Scientist: The target is a putative adenylate kinase from Methanococcus maripaludis: MIIAITGTPGVGKSTVSNLLFEKLKSGGKDIACINITEVVSKNGLYLEKDIEMDSYVVDFDKLNKYIQSVGTEDLILDGHVSHYLNPDYIIVLRANPLLIKNRLESRNYSSEKVKENVEAELLDVCLVESIEKNDESKIFEIDCSEKDPEKIVNEILMFLDLKNPEYGNISWLEDYFYLIE

The starting minibinder is: GMTRQEKAPKRVRDLIIEAIRIYLESGGKDLEGVEALLETMREILEENPAPYLERLVNQFTRLFEPLKRQ

Folding the sequences together gives this model.
Amino acid sequence: MIIAITGTPGVGKSTVSNLLFEKLKSGGKDIACINITEVVSKNGLYLEKDIEMDSYVVDFDKLNKYIQSVGTEDLILDGHVSHYLNPDYIIVLRANPLLIKNRLESRNYSSEKVKENVEAELLDVCLVESIEKNDESKIFEIDCSEKDPEKIVNEILMFLDLKNPEYGNISWLEDYFYLIE
Amino acid sequence: GMTRQEKAPKRVRDLIIEAIRIYLESGGKDLEGVEALLETMREILEENPAPYLERLVNQFTRLFEPLKRQ
Repeated sequence: MIIAITGTPGVGKSTVSNLLFEKLKSGGKDIACINITEVVSKNGLYLEKDIEMDSYVVDFDKLNKYIQSVGTEDLILDGHVSHYLNPDYIIVLRANPLLIKNRLESRNYSSEKVKENVEAELLDVCLVESIEKNDESKIFEIDCSEKDPEKIVNEILMFLDLKNPEYGNISWLEDYFYLIE
Repeated sequence: GMTRQEKAPKRVRDLIIEAIRIYLESGGKDLEGVEALLETMREILEENPAPYLERLVNQFTRLFEPLKRQ
């Protein structure tokens, strides 16, 4: 079983992914958690490296082969492009675009990179891309803006158990369009 | 490259961003420019019907309609 944790950079993917991993592993699952950016960087799973932007153009053929080589029964794929990796379930993490902006600015993202990611969250990019490529029955969308990570993970665990998809109820554009520069 | 269907979501997102910029830069006064871009979005949806594309166009429509009444 492959679980994708996707969402705009700055939404809190790593915190949620690590806690979900710990709960499933302690519950007896044969599971690994793969940080996509980390494995792409460390294993050369990219077509090119943009040194100025500190980013990679992901080689999905190489990345998919790397993922298939992981020998565990279950996988968590942590990354904003994880929804393209043929997952069984997709957790789309959302967060208030102003919170995203503030977090990315504090992490030394360029103003252009911050702008691009704020726009992506405003226009539901991760959700739309997930729906475009996957059966909607696989999708669970959750607002992380003011929730304890333990609560978020418990909601994810309930979705994984009940198989009851929920998405499409989070909209930022009407309240936050003024953030578009 | 990509098919018309595969390009449509990005085209609509780009038009939404441009429409909002026109609105904000004009101080809310260039509603004709915004409306022209919305019409282009509707044409793209008509040519490439899909639930996720309809979602994008509907989100922008809900934002824009209250702004027209000012």

All structures and effects on binding here are computed, not measured.

What verdict would you give swapping the binder's proline 9 to threonine and glutamine 59 to methionine?

Colleague: Neutral; predicted binding is flat, so neither swap is kept. In binder helix 1, Thr9 hydrogen-bonds to the target's Glu132, which proline only grazes. In helix 3, Met59 trades a hydrogen bond to the target's Asp124 for nonpolar contact with Leu123 and Leu173. The binder's Glu6 also ends up near the like-charged Glu132, so gains and costs may cancel.

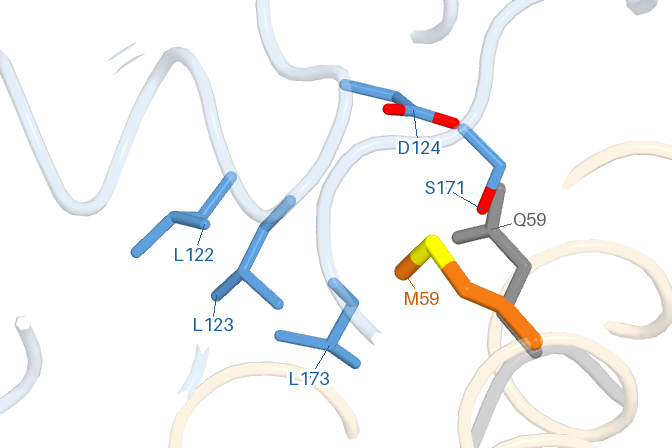
Glutamine 59 to methionine near target Leu123, Asp124 and Leu173, with the old side chain gray, the new one orange and target residues blue. Only one of the repeated predictions is pictured each time, with dashes for its possible hydrogen bonds; the discussion ignores those that don't recur across predictions.

Scientist: Does glutamine 59 to methionine with leucine 67 to phenylalanine improve or spoil binding?

Colleague: It is predicted to spoil it, so the start stands. Here Met59 gives up the bond to the target's Asp124 and merely brushes Ser171, while the binder's Arg55 loses its salt bridge to that aspartate. Neither side chain at binder position 67 holds a steady contact.

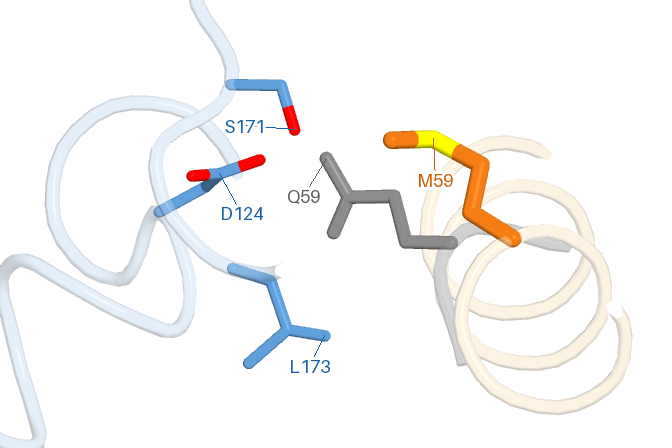
Glutamine 59 to methionine beside target Asp124, Ser171 and Leu173.

Scientist: Does arginine 55 to histidine with glutamine 59 to methionine gain or lose affinity?

Colleague: It gains slightly in predicted affinity and becomes the best design so far. In helix 3, Arg55 reaches the target's Asp124 and the backbone of Gly168 and Ile170, but sits near the target's positive Arg94. The shorter, mostly neutral histidine hydrogen-bonds to Asp124 without that repulsion, and Met59 settles against target Leu123 and Leu173. Either swap could contribute.

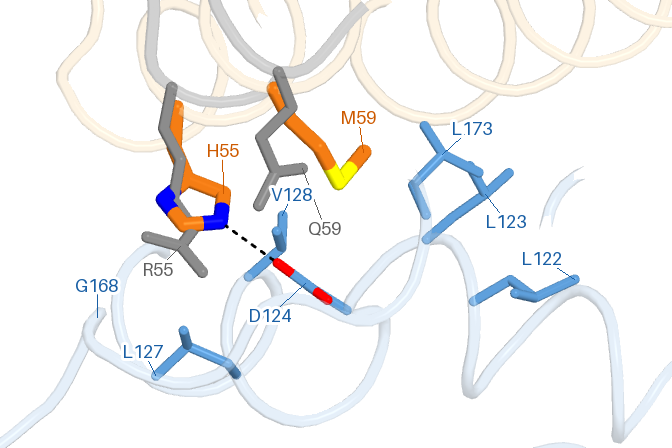
Arginine 55 to histidine and glutamine 59 to methionine, with target Leu123, Asp124, Gly168 and Leu173.

Scientist: On that background, what is the verdict on tyrosine 52 to glutamine with proline 66 to lysine?

Colleague: Favourable; predicted binding goes up, and both carry forward. Gln52 lies against the target's Val128 as well as Ile131 and Glu132, which tyrosine already touches. Where proline has no steady partner, Lys66 forms a salt bridge with target Asp175 and a hydrogen bond to the Glu174 backbone. A positive charge plausibly suits this acidic patch, and removing proline may steady helix 3, but neither swap is isolated.

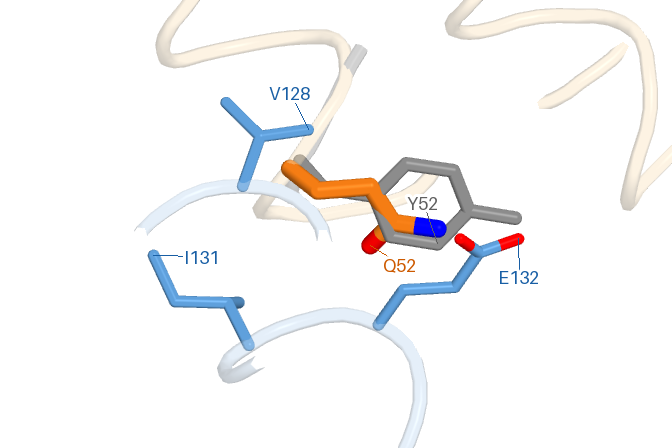
Tyrosine 52 to glutamine beside target Val128, Ile131 and Glu132.

Scientist: Does glutamate 25 to arginine with arginine 42 to glutamate help or harm binding?

Colleague: Seemingly neither, in the predictions, and both are dropped. Arg25 adds a hydrogen bond to the backbone of the target's Glu181, perhaps worth little at a chain end. Position 42, in binder helix 2, has no lasting contact either way.

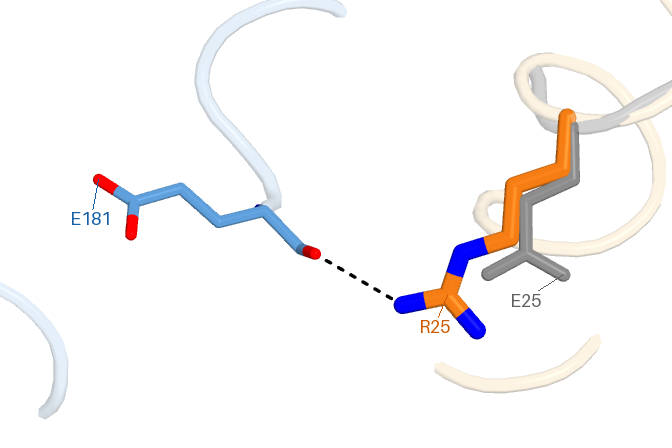
Glutamate 25 to arginine beside target Glu181.

Scientist: Is affinity gained or lost with isoleucine 20 to valine and threonine 61 to alanine?

Colleague: Neither gain nor loss is predicted, so neither is kept. The smaller Val20 still meets the target's Phe177 and Ile180 but no longer reaches Leu173, while the binder's Leu24 picks up target Tyr178. Position 61 stays out of the interface.

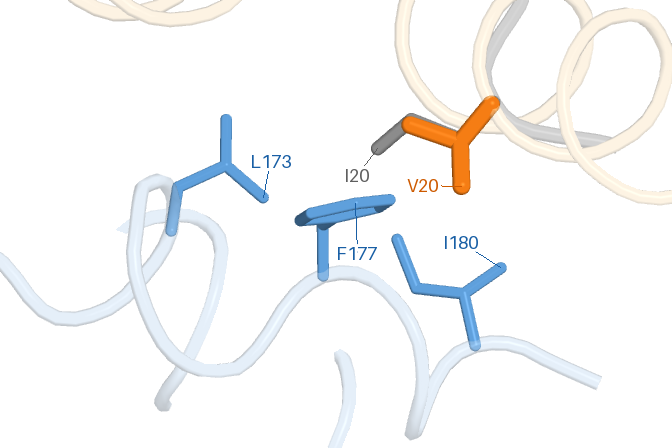
Isoleucine 20 to valine beside target Leu173, Phe177 and Ile180.

Scientist: How would you judge arginine 13 to glutamine with isoleucine 20 to valine?

Colleague: Neutral; modelled binding is level, and the pair is set aside. In helix 1, Arg13 rests on the target's Leu123 and Val125. Glutamine leaves Val125 but stays on Leu123 and hydrogen-bonds to its backbone, possibly a fair exchange. Val20 again lets go of target Leu173.

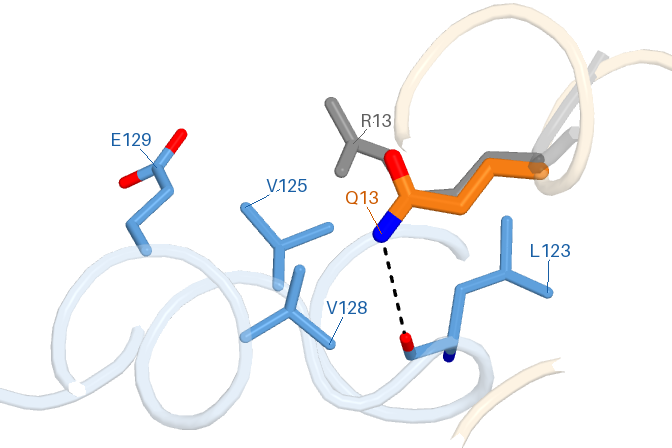
Arginine 13 to glutamine beside target Leu123 and Val125.

Scientist: Does arginine 42 to glutamine with methionine 59 back to glutamine improve or spoil binding?

Colleague: It is expected to spoil it, so methionine stays. Gln59 hydrogen-bonds to the target's Asp124 and Ser171 but abandons Leu123 and Leu173. Since position 42 still has no steady contact, the likelier cause is the amide at 59, which must shed water to sit beside those leucines.

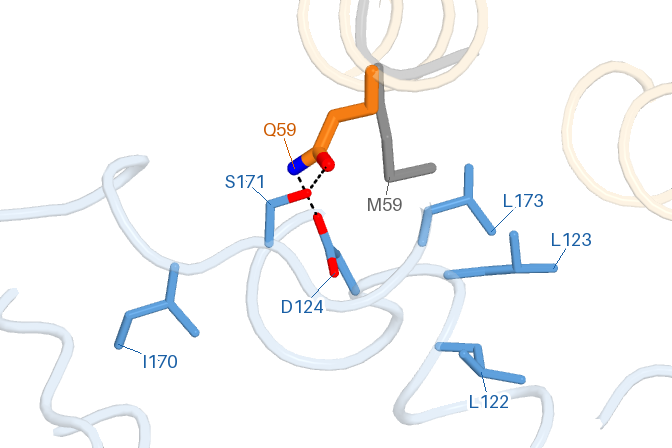
Methionine 59 to glutamine among target Leu123, Asp124, Ser171 and Leu173.

Scientist: Does the mutant with arginine 13 to tyrosine and leucine 67 to isoleucine gain or lose affinity?

Colleague: It loses predicted affinity and is dropped. Tyr13 touches the target's Leu123 and Val125 as arginine does, but the binder's Ile16 slips off Leu123, and its Ile17 off target Glu119 and Ile180. Ile67 also lacks leucine's contact with target Phe177. Either the bulky ring or the altered branching could disturb the fit.

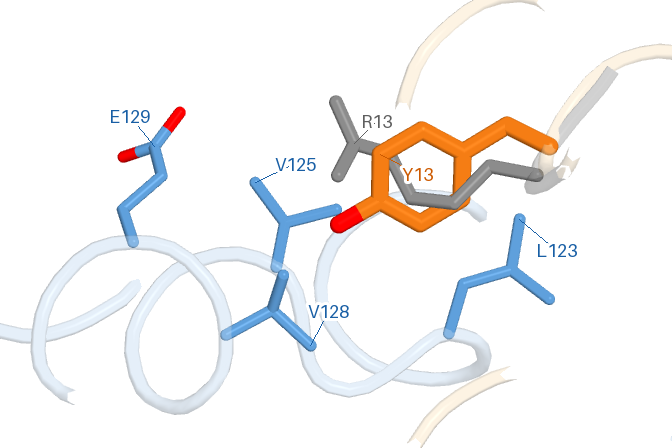
Arginine 13 to tyrosine beside target Leu123 and Val125.

Scientist: What is your verdict on arginine 62 to histidine with leucine 63 to valine?

Colleague: Neutral; computed binding is flat, and neither is retained. His62 hydrogen-bonds to the target's Glu174, which arginine only skims here. Val63 touches target Leu173 and Glu174 but falls short of Phe177, so a polar gain may offset a nonpolar loss.

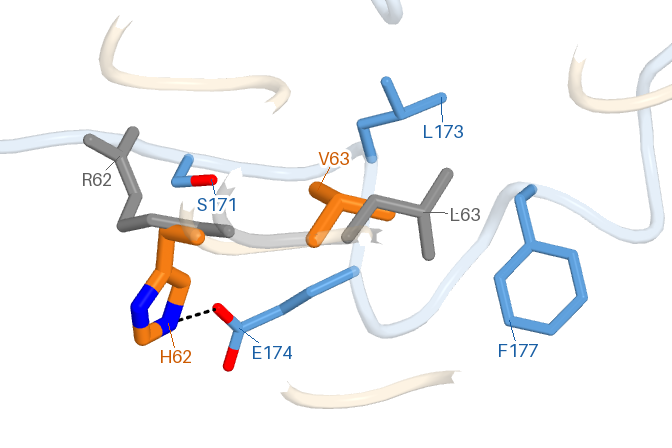
Arginine 62 to histidine and leucine 63 to valine, with target Leu173, Glu174 and Phe177.

Scientist: Does proline 9 to threonine with isoleucine 20 to valine improve or spoil binding?

Colleague: It improves predicted binding slightly, giving a new best design so far. Thr9 donates a hydrogen bond to the target's Glu132, which proline cannot do, and the binder's Glu6 meets target Lys133, though it also nears Glu132. Val20 keeps target Phe177 and Ile180. Both swaps appear in earlier neutral mutants, so the benefit may depend on context.

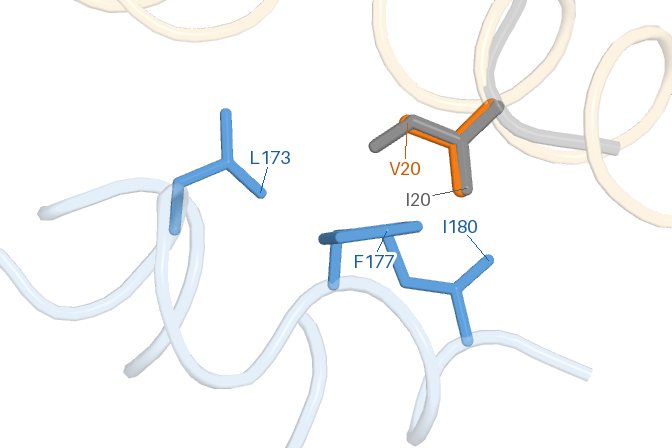
Isoleucine 20 to valine beside target Leu173, Phe177 and Ile180.

Scientist: From there, does arginine 13 to lysine with valine 20 to isoleucine gain or lose affinity?

Colleague: Neither, by prediction, so the design is unchanged. Ile20 regains the target's Leu173, while Lys13 holds target Leu123 but loses Val125. The binder's Arg62 also loses a salt bridge to target Glu174.

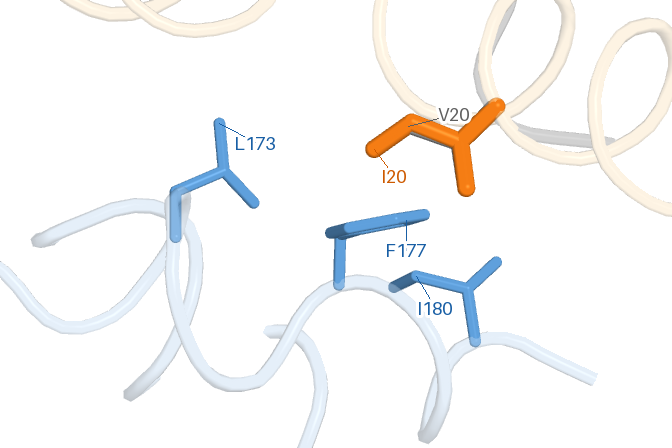
Valine 20 to isoleucine beside target Leu173, Phe177 and Ile180.

Scientist: And your verdict on arginine 13 to glutamine with valine 20 to isoleucine?

Colleague: Neutral; predicted binding holds steady, and neither is adopted. Isoleucine again reaches the target's Leu173, and Gln13 keeps only target Leu123. This suggests that position 13 does not need a positive charge.

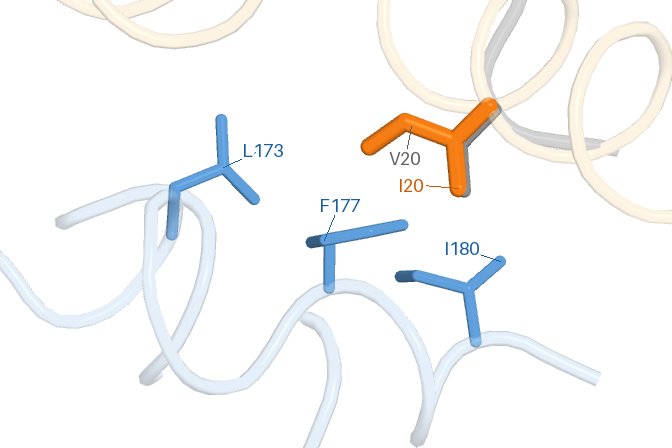
Valine 20 to isoleucine with target Leu173, Phe177 and Ile180.

Scientist: Does isoleucine 17 to methionine with lysine 66 to tyrosine help or harm binding?

Colleague: It is predicted to do neither, and is left behind. Met17 covers the same target residues as isoleucine: Glu119, Leu123 and Ile180. Tyr66 gives up lysine's salt bridge and backbone bond, and just grazes target Glu174 and Phe177. The contacts don't explain why those losses cost so little.

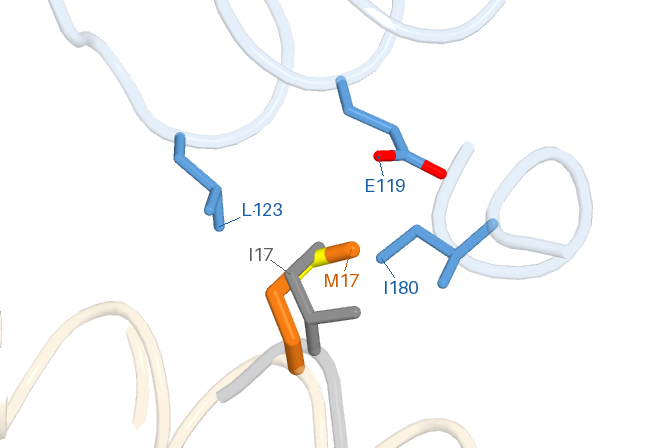
Isoleucine 17 to methionine beside target Glu119, Leu123 and Ile180.

Scientist: Is affinity gained or lost with threonine 9 to asparagine and valine 20 to leucine?

Colleague: Predicted affinity is lost, so threonine and valine stay. Asn9 still bonds to the target's Glu132, and Leu20 meets target Leu173, Phe177 and Ile180 just as the tolerated isoleucine does. Those contacts don't explain the drop, but the binder's Arg21 loses its salt bridge to target Glu119, hinting at a shifted fit.

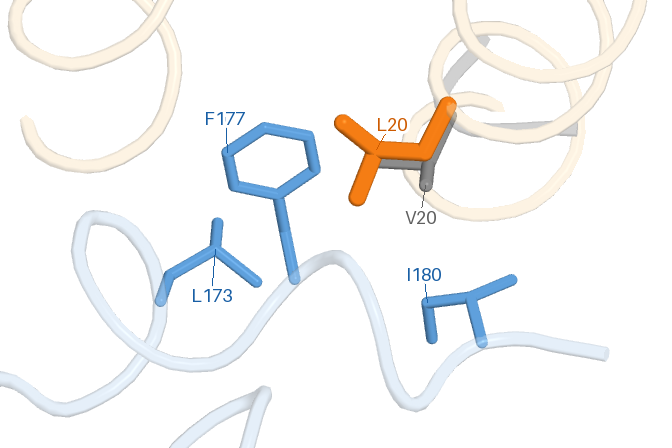
Valine 20 to leucine beside target Leu173, Phe177 and Ile180.

Scientist: How would you judge arginine 21 to lysine with leucine 63 to arginine?

Colleague: Unfavourable; predicted binding falls sharply, and both are discarded. Lys21 lacks the salt bridge to the target's Glu119. Arg63 bonds to target Ser171 and Glu174 but leaves Leu173 and Phe177, and the binder's Met59 loses its leucine partners too. A charge in this hydrophobic cluster probably disrupts it, though either swap may contribute.

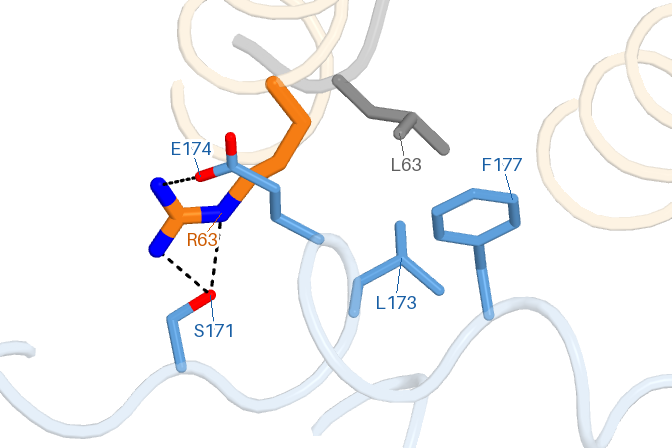
Leucine 63 to arginine among target Ser171, Leu173, Glu174 and Phe177.

Scientist: Does leucine 38 to tyrosine with methionine 59 to alanine improve or spoil binding?

Colleague: Neither, as modelled, so nothing changes. Position 38, in helix 2, stays clear of the target. Ala59 hardly reaches the target's Ser171 and Leu173, but the binder's Ile16 now meets that leucine and may compensate. Avoiding glutamine's polar group at 59 may matter more than having methionine's bulk.

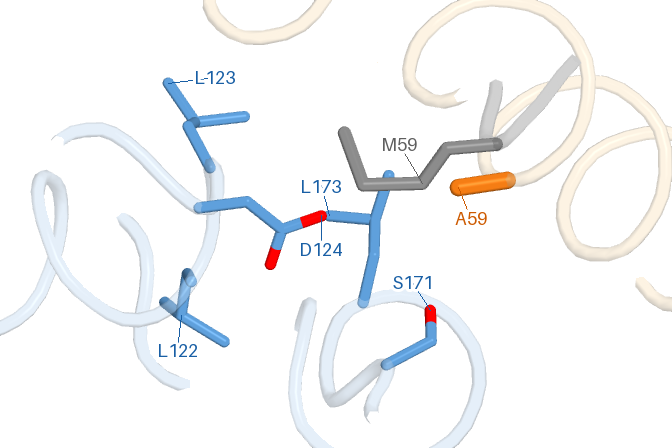
Methionine 59 to alanine near target Leu123, Ser171 and Leu173.

Scientist: Does arginine 21 to tyrosine with proline 51 to tryptophan gain or lose affinity?

Colleague: It loses a great deal of predicted affinity and is dropped. Beforehand, Arg21 pairs with the target's Glu119, and Pro51 in helix 3 rests on target Ile131. The mutant cannot be placed reliably on the target, so there are no new contacts to explain the loss or single out either aromatic ring.

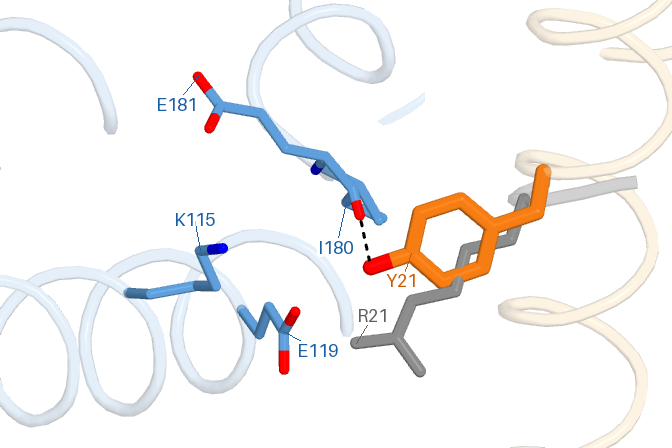
Arginine 21 to tyrosine with target Lys115, Glu119 and Glu181.

Scientist: What verdict would you give arginine 13 to glutamine with arginine 21 to lysine?

Colleague: Neutral; expected binding is flat, and neither is kept. Gln13 stays on the target's Leu123. Lys21 exchanges the salt bridge with target Glu119 for contact with Ile180, remaining near the like-charged Lys115. Its tolerance here points to Arg63 as the likelier problem in the earlier Lys21 mutant.

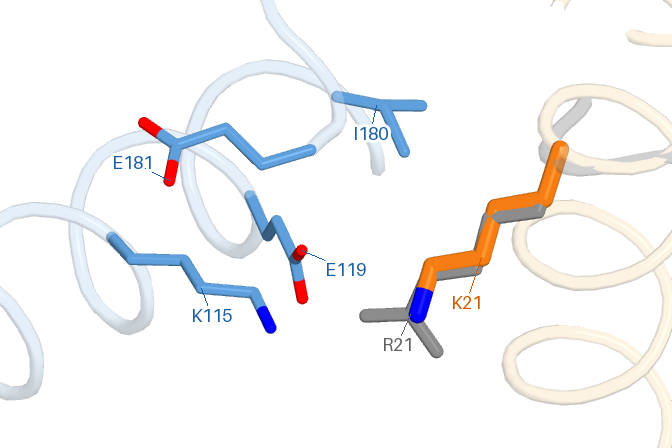
Arginine 21 to lysine with target Lys115, Glu119 and Ile180.

Scientist: Which design ranks best overall?

Colleague: The binder with Thr9, Val20, Gln52, His55, Met59 and Lys66, which is predicted to bind far better than the start: GMTRQEKATKRVRDLIIEAVRIYLESGGKDLEGVEALLETMREILEENPAPQLEHLVNMFTRLFEKLKRQ

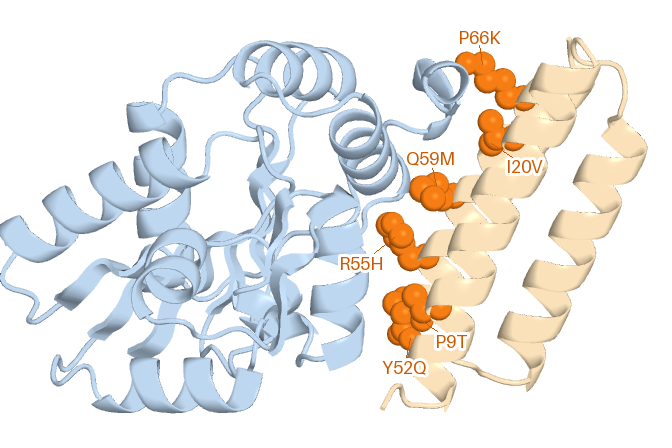
The whole final complex, with the target pale blue, the binder pale orange and side chains that differ from the start as orange spheres.

Scientist: What does this target want from a binder?

Colleague: The predictions favour a hydrophobic face built from helices 1 and 3. The binder's Ile16, Ile17, Val20, Met59 and Leu63 cover the target's Leu123, Leu173, Phe177 and Ile180, with binder Tyr23, Leu24 and Leu67 also gathering around Phe177. Valine or isoleucine suits position 20, and position 59 accepts methionine or alanine.

Around that face, they favour polar partners for the target's acidic residues: threonine at 9 and glutamine at 52 by Glu132, histidine at 55 by Asp124, and positive side chains at 21, 62 and 66 by Glu119, Glu174 and Asp175. Individual salt bridges appear dispensable, and position 13 takes arginine, lysine or glutamine.

They weigh most against arginine at 63 and against tyrosine at 21 combined with tryptophan at 51. Restoring glutamine at 59, placing tyrosine at 13, replacing Leu67, or pairing asparagine at 9 with leucine at 20 also accompanies weaker predicted binding. Because every mutant carries two swaps, these preferences at single positions remain inferences.